The target is an RNA-binding protein from unclassified Candidatus Eisenbacteria, or possibly one domain of it.

Target sequence: MEPAGGVLARVLRDLGLERDVLGWKAVQEWPRLVGARVARHARAVAYREGTLHVEVEGSAWMHELGFLKRELIRKINQQLDSGVVRDVRFVLPHGGGWK

Starting minibinder sequence: SLQDELDRTKYKYTEKFLYYDGTISKIEAKLPEASDPEDAKKAVRMLRAEKEEYGRNSTREVAAIKAKMQ

Co-folded model of the target and the binder:
Amino acid sequence: MEPAGGVLARVLRDLGLERDVLGWKAVQEWPRLVGARVARHARAVAYREGTLHVEVEGSAWMHELGFLKRELIRKINQQLDSGVVRDVRFVLPHGGGWK
Amino acid sequence: SLQDELDRTKYKYTEKFLYYDGTISKIEAKLPEASDPEDAKKAVRMLRAEKEEYGRNSTREVAAIKAKMQ
């Protein structure tokens, strides 16, 4: 069984790319990292300086996910075998909304 | 709808390919700074292999959705 975070994570850390690449991976893999229930109502749209920016379907879900923030961060970092996500910022959708 | 599922699936593939290509490019640009260049080259090879397998899986997933639409 291959260890999680093996060659790729080590190389990215060595080159100083860990945050740039694994943060981007967190955005791309959001549904897998948080599960279908959360992903139905929230989607990651950006990663900047340790903060994952997440659009949320509406204010009720924003409130609920706010209570789960620490657990989501832990779950995401565990799946990435890294500590690249330090915070999650929940926002309402910009522009066209959650349609 | 199956069309929405197809659209989301194609978007997912595009984003994943950008991830693979972007990551490979960043690693290759920093190879001169690597403390273990062979380890970095191995990571690139692994990413390329993953991209190829993802591409094959992507083709199968799209075909399956299109079959359900008929």

All structures and outcomes here are a structural model's predictions, plausible but untested by experiment.

What does A34K do to the starting design? Ala34, in the loop between the binder's helices, only grazes the target's Asp14 and Leu15. The mutant ranks lower, so the start remains the current lead. It cannot be placed on the target with confidence, which leaves the cause unclear.

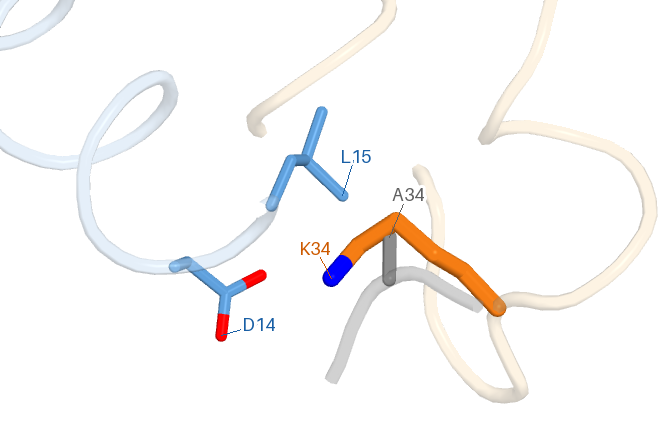
A34K is overlaid on the starting pose, with the old side chain gray, the new one orange and the target's Asp14 and Leu15 blue. Only one of the repeated predictions is pictured each time, with dashes for its possible hydrogen bonds; the text follows the consensus of the predictions, so the two can differ.

How do D39Y and L47V fare together? On the binder's second helix, Asp39 forms a salt bridge with target Arg10 and rests against Val11, while Leu47 meets target Leu8. The pair is predicted to bind worse and is dropped. Again no reliable placement emerges. A bulky tyrosine may fit poorly, or a shorter valine may fall short of Leu8.

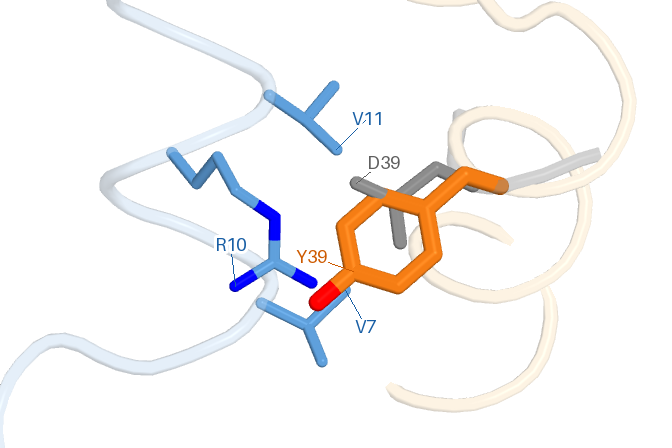
D39Y is overlaid on the starting pose beside target Val7, Arg10 and Val11.

What about K26L with D39L? Lys26, on the binder's first helix, lies against target Leu17, and Asp39 has its contacts with Arg10 and Val11. This mutant ranks far higher and becomes the current lead, carrying both swaps forward. Leu26 touches target Leu17 and Asp20, and Leu39 covers Val7, Arg10 and Val11. Elsewhere, binder Tyr11 gains contact with target Pro31 and Arg43, and binder Leu18 with Val27, while binder Ser35 loses its hydrogen bonds to Asp14. Leucine probably suits these largely nonpolar patches because it can be buried without the cost of stripping water from a charge. Neither swap can be credited separately.

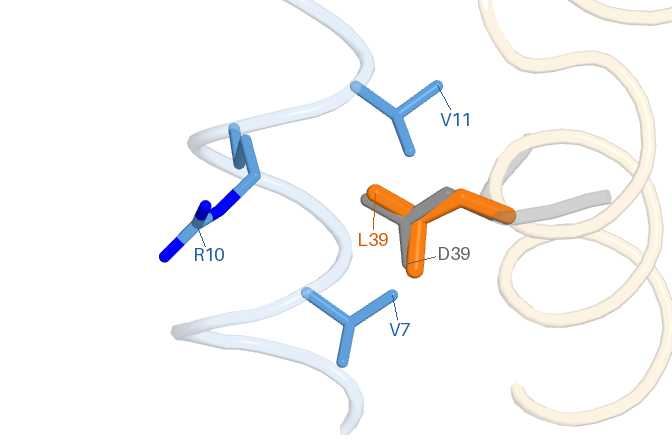
D39L appears in the mutant's pose with target Val7, Arg10 and Val11.

Does the length of an acidic side chain matter in D7E plus E15D? On the binder's first helix, Asp7 makes a salt bridge with target Lys99, and Glu15 leans on target Gln28. The mutant ranks below the current lead. Asp15 still meets Gln28, but Glu7 has no stable partner, and binder Tyr11 slips off Pro31. Keeping a charge need not preserve a salt bridge's geometry, though either swap could be responsible.

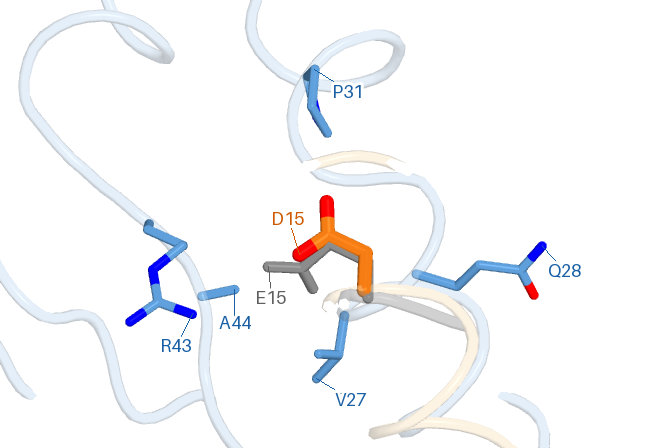
E15D is shown among target Val27, Gln28, Pro31, Arg43 and Ala44.

What happens with E15Y alone? It puts an aromatic ring in place of the glutamate that touches target Gln28. Predicted binding is about the same, and the swap is not kept. Tyr15 spreads across target Val27, Gln28, Trp30, Pro31, Arg43 and Ala44, while binder Tyr11 loses Arg43. The gain and loss may offset each other, so a wider footprint is no guarantee of a better design.

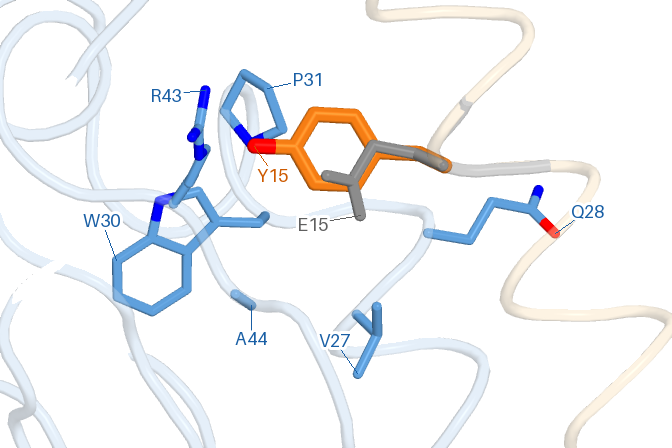
E15Y is shown with target Val27, Gln28, Trp30, Pro31, Arg43 and Ala44.

How does the design respond to Y11D? Tyr11, on the binder's first helix, lies against target Pro31 and Arg43. The mutant is predicted to bind far worse. Asp11 makes no lasting contact, and binder Leu18 loses target Val27 and Val45 as well. An acid might seem a natural partner for Arg43, but the broad ring probably supplies packing that helps seat this stretch of helix.

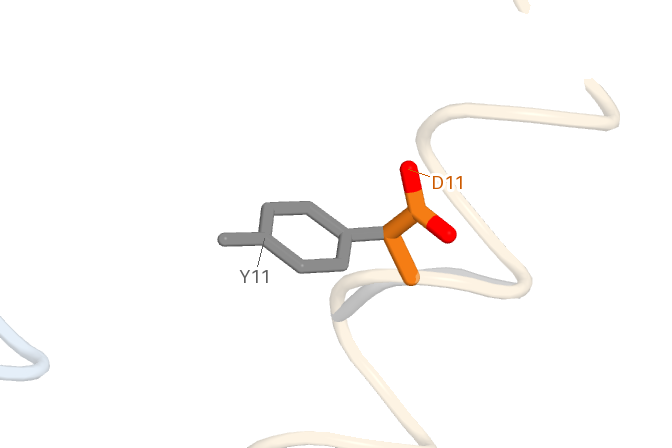
Y11D appears in the mutant's pose, with no target residue near enough to draw.

What follows from exchanging isomers in L18I? Leu18, also on the first helix, nestles against target Val27 and Val45. The mutant ranks far lower. Ile18 touches target Trp24 instead of the valines, and binder Ile27 picks up target Leu15. The isomers are similarly hydrophobic, so shape is the likely reason: isoleucine branches closer to the backbone and may not fill the same space.

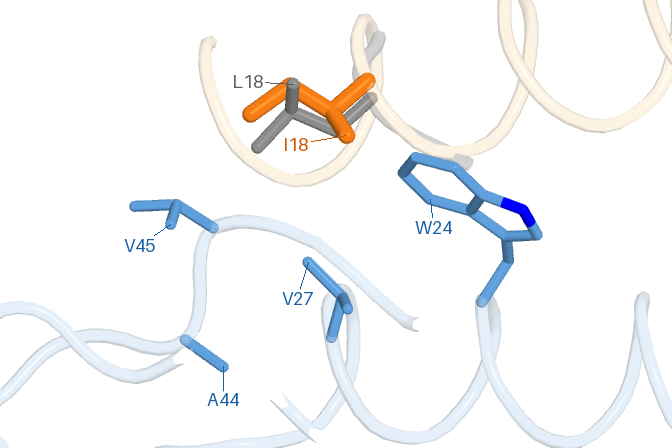
L18I is drawn beside target Trp24, Val27, Ala44 and Val45.

Where does Y19R with L39I rank? Tyr19, on the binder's first helix, spans target Val21, Trp24, Lys25 and Gln28, and Leu39 covers target Val7, Arg10 and Val11. It falls far below the current lead. Arg19 keeps Trp24 and Lys25 and hydrogen-bonds to Gln28 but misses Val21, while Ile39 gives up Arg10. Binder Thr23 also loses Val21, and binder Ile27 loses Val11. The new hydrogen bond apparently cannot repay the lost packing, although each swap's share is unknown.

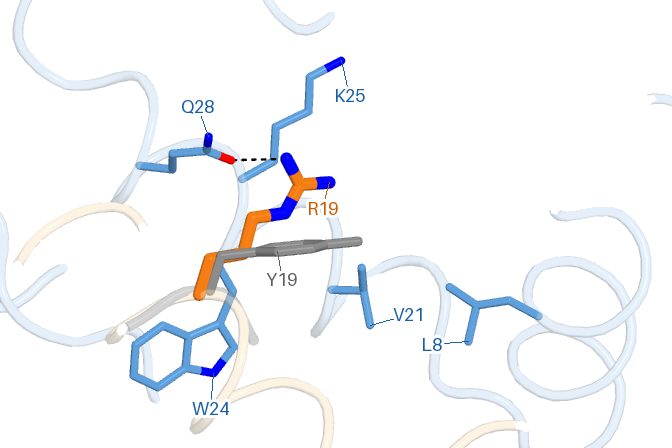
Y19R is shown with target Leu8, Val21, Trp24, Lys25 and Gln28.

What if two tyrosines change at once, as Y11E and Y19W? Binder Tyr11 contacts target Pro31 and Arg43, and Tyr19 lies along the target helix from Val21 to Gln28. Predicted binding is much worse. Glu11 finds no steady partner, and Trp19 retains only Val21. Binder Glu15 and Leu18 lose their contacts too, though Ser35 regains a hydrogen bond to target Asp14. The resemblance to Y11D suggests that an acid at position 11 is part of the trouble, so tryptophan cannot be judged separately.

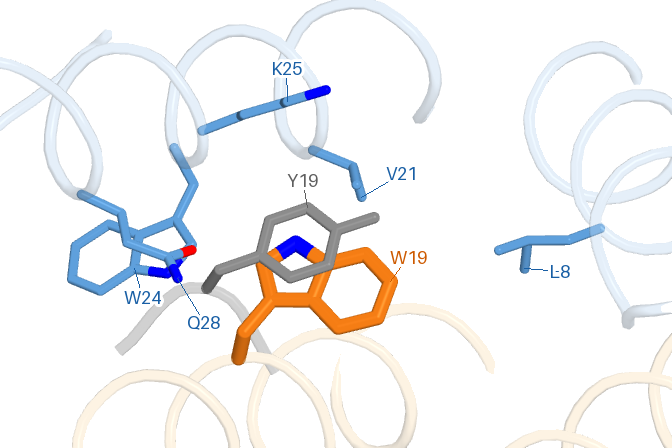
Y19W is drawn alongside target Leu8, Val21, Trp24, Lys25 and Gln28.

What is the effect of K16P? Lys16 sits within the binder's first helix and touches target Gln28. This mutant ranks lower. Pro16 only brushes Gln28, and its neighbor Glu15 loses that residue. Proline lacks the backbone hydrogen that helical hydrogen bonding needs, so it may distort the helix here.

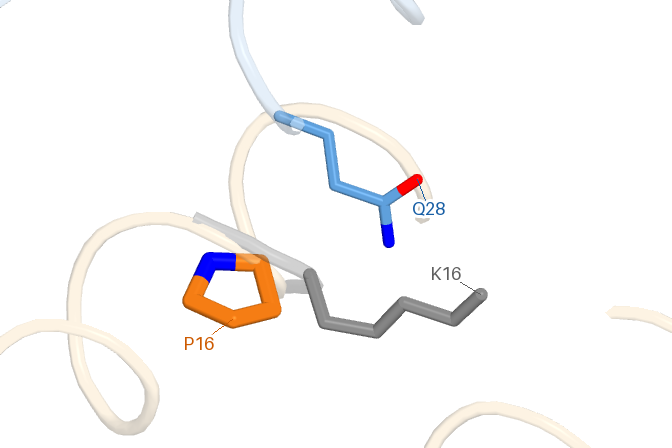
K16P is shown next to target Gln28.

How does D7F combined with Y19V compare? Binder Asp7 pairs with target Lys99, and Tyr19 covers target Val21, Trp24, Lys25 and Gln28. The combination is predicted to bind far worse. Phe7 makes no stable contact, and Val19 reaches only Gln28. The binder's Glu15, Leu18 and Thr23 lose Gln28, Val27 and Val21, respectively. Valine is probably too small to stand in for the ring, and the missing salt bridge may add to the cost.

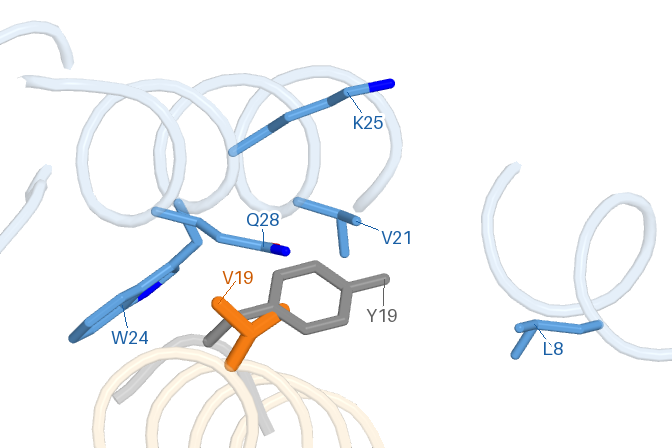
Y19V appears with target Leu8, Val21, Trp24, Lys25 and Gln28.

What comes of removing a side chain with E15G? In the current lead, Glu15 still rests on target Gln28. The mutant ranks higher and takes over, adding E15G to K26L and D39L. Gly15 hardly reaches Gln28 and no new contact appears, so the contacts do not explain the gain. Perhaps the absence of a side chain lets the helix settle more comfortably, despite glycine's usual cost to helix stability.

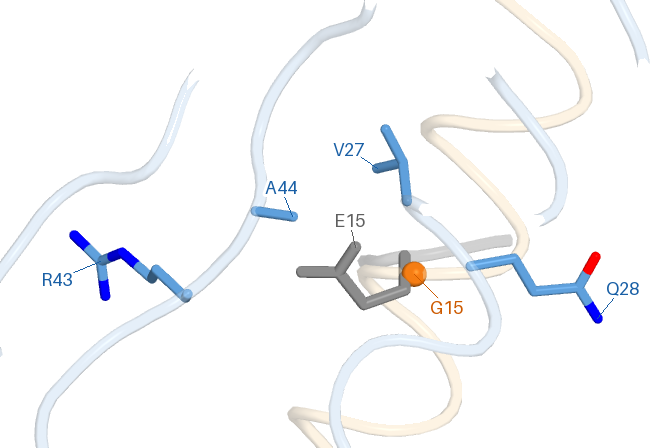
E15G is shown near target Val27, Gln28, Arg43 and Ala44.

How does Y19N do on this background? Binder Tyr19 continues to span target Val21, Trp24, Lys25 and Gln28. Binding is predicted to be worse, and tyrosine stays. Asn19 touches Trp24 and Gln28, hydrogen-bonding to Gln28 and to the backbone of Trp24. However, it misses Val21 and Lys25, and binder Thr23 loses Val21 as well. Made alone, this swap is the clearest sign that broad packing may matter more here than added hydrogen bonds.

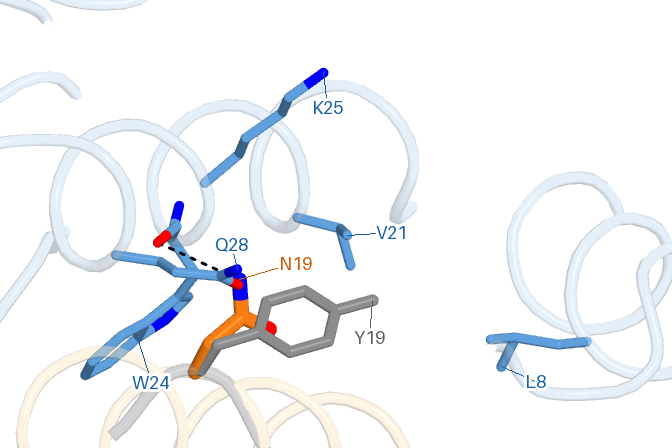
Y19N is drawn among target Leu8, Val21, Trp24, Lys25 and Gln28.

What does Y54A change? Tyr54, on the binder's second helix, has no consistent contact with the target. The mutant is predicted to bind better and becomes the current lead. Ala54 makes no such contact either, so the interface offers no direct explanation. Alanine favors helices and might help the binder hold its shape.

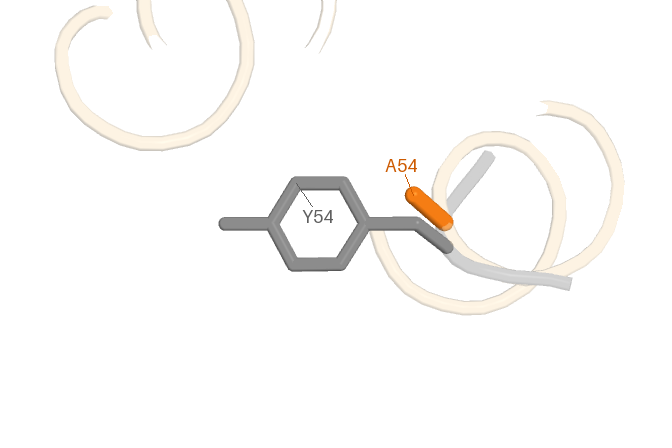
Y54A is shown with no target residue close enough to include.

And D36Y? Asp36 lies in the binder's loop without a steady partner on the target. The ranking is essentially unchanged, and the current lead stands. Tyr36 just skims target Asp14, probably too lightly to matter.

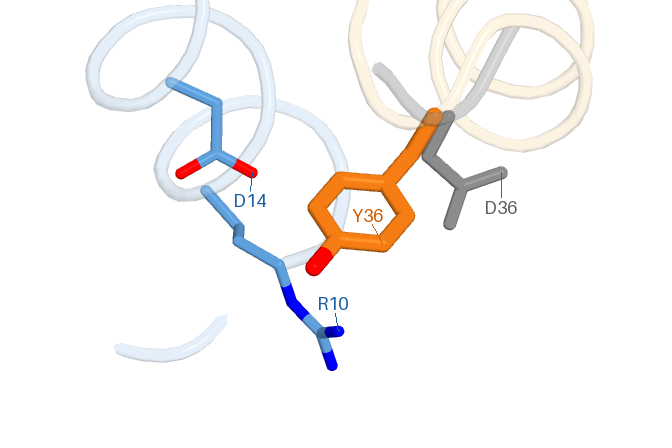
D36Y is shown near target Arg10 and Asp14.

What happens when A40Q and A43K are made together? On the binder's second helix, Ala40 lightly brushes target Val11 and Ala43 sits against it. The mutant ranks far lower. Neither Gln40 nor Lys43 holds a contact, and the binder lies differently on the target. Long polar side chains probably cannot fit where the helices approach so closely, though the effect cannot be assigned to one swap.

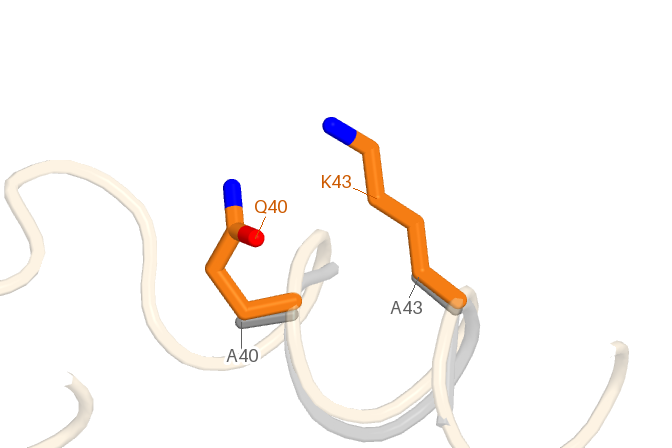
A40Q and A43K appear in the mutant's pose, with no target residue near enough to draw.

The best design overall carries E15G, K26L, D39L and Y54A. It ranks far higher than the start, and its interface is predicted with confidence.

Its sequence is: SLQDELDRTKYKYTGKFLYYDGTISLIEAKLPEASDPELAKKAVRMLRAEKEEAGRNSTREVAAIKAKMQ

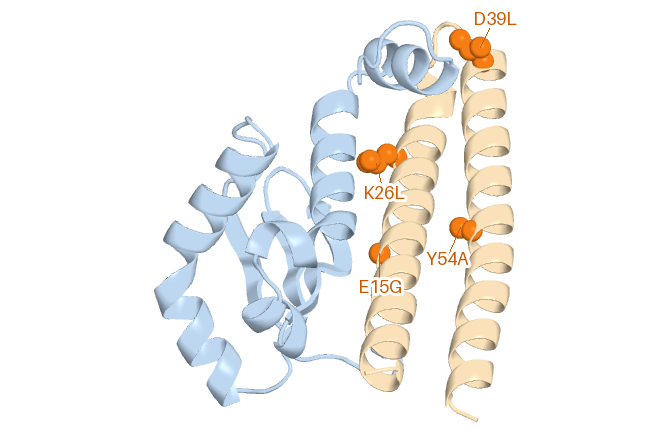
The whole complex shows the target in pale blue and the binder in pale orange, with orange spheres marking E15G, K26L, D39L and Y54A.

The predictions favor a binder that lays well-fitted nonpolar side chains along the target's helices and neighboring strand. On the binder's first helix, that means tyrosine at 11 against target Pro31 and Arg43, leucine at 18 against Val27 and Val45, and tyrosine at 19 across Val21, Trp24, Lys25 and Gln28. In the best design, Tyr11 also hydrogen-bonds to the backbone of target Ala39 and Ala42. Leucines at binder positions 26 and 39 are favored as a pair over charged residues. With the binder's Ile27, Lys30, Ala43, Met46 and Leu47, they cover the largely hydrophobic target surface from Val7 to Leu17. Small residues are preferred elsewhere in the binder: glycine at 15, alanine at 54, and the alanine pair at 40 and 43.

The predictions disfavor an acid at binder position 11, isoleucine at 18, proline at 16, lysine at 34 and long polar residues at 40 and 43 together. They also advise against trading the broad packing of Tyr19 for extra hydrogen bonds.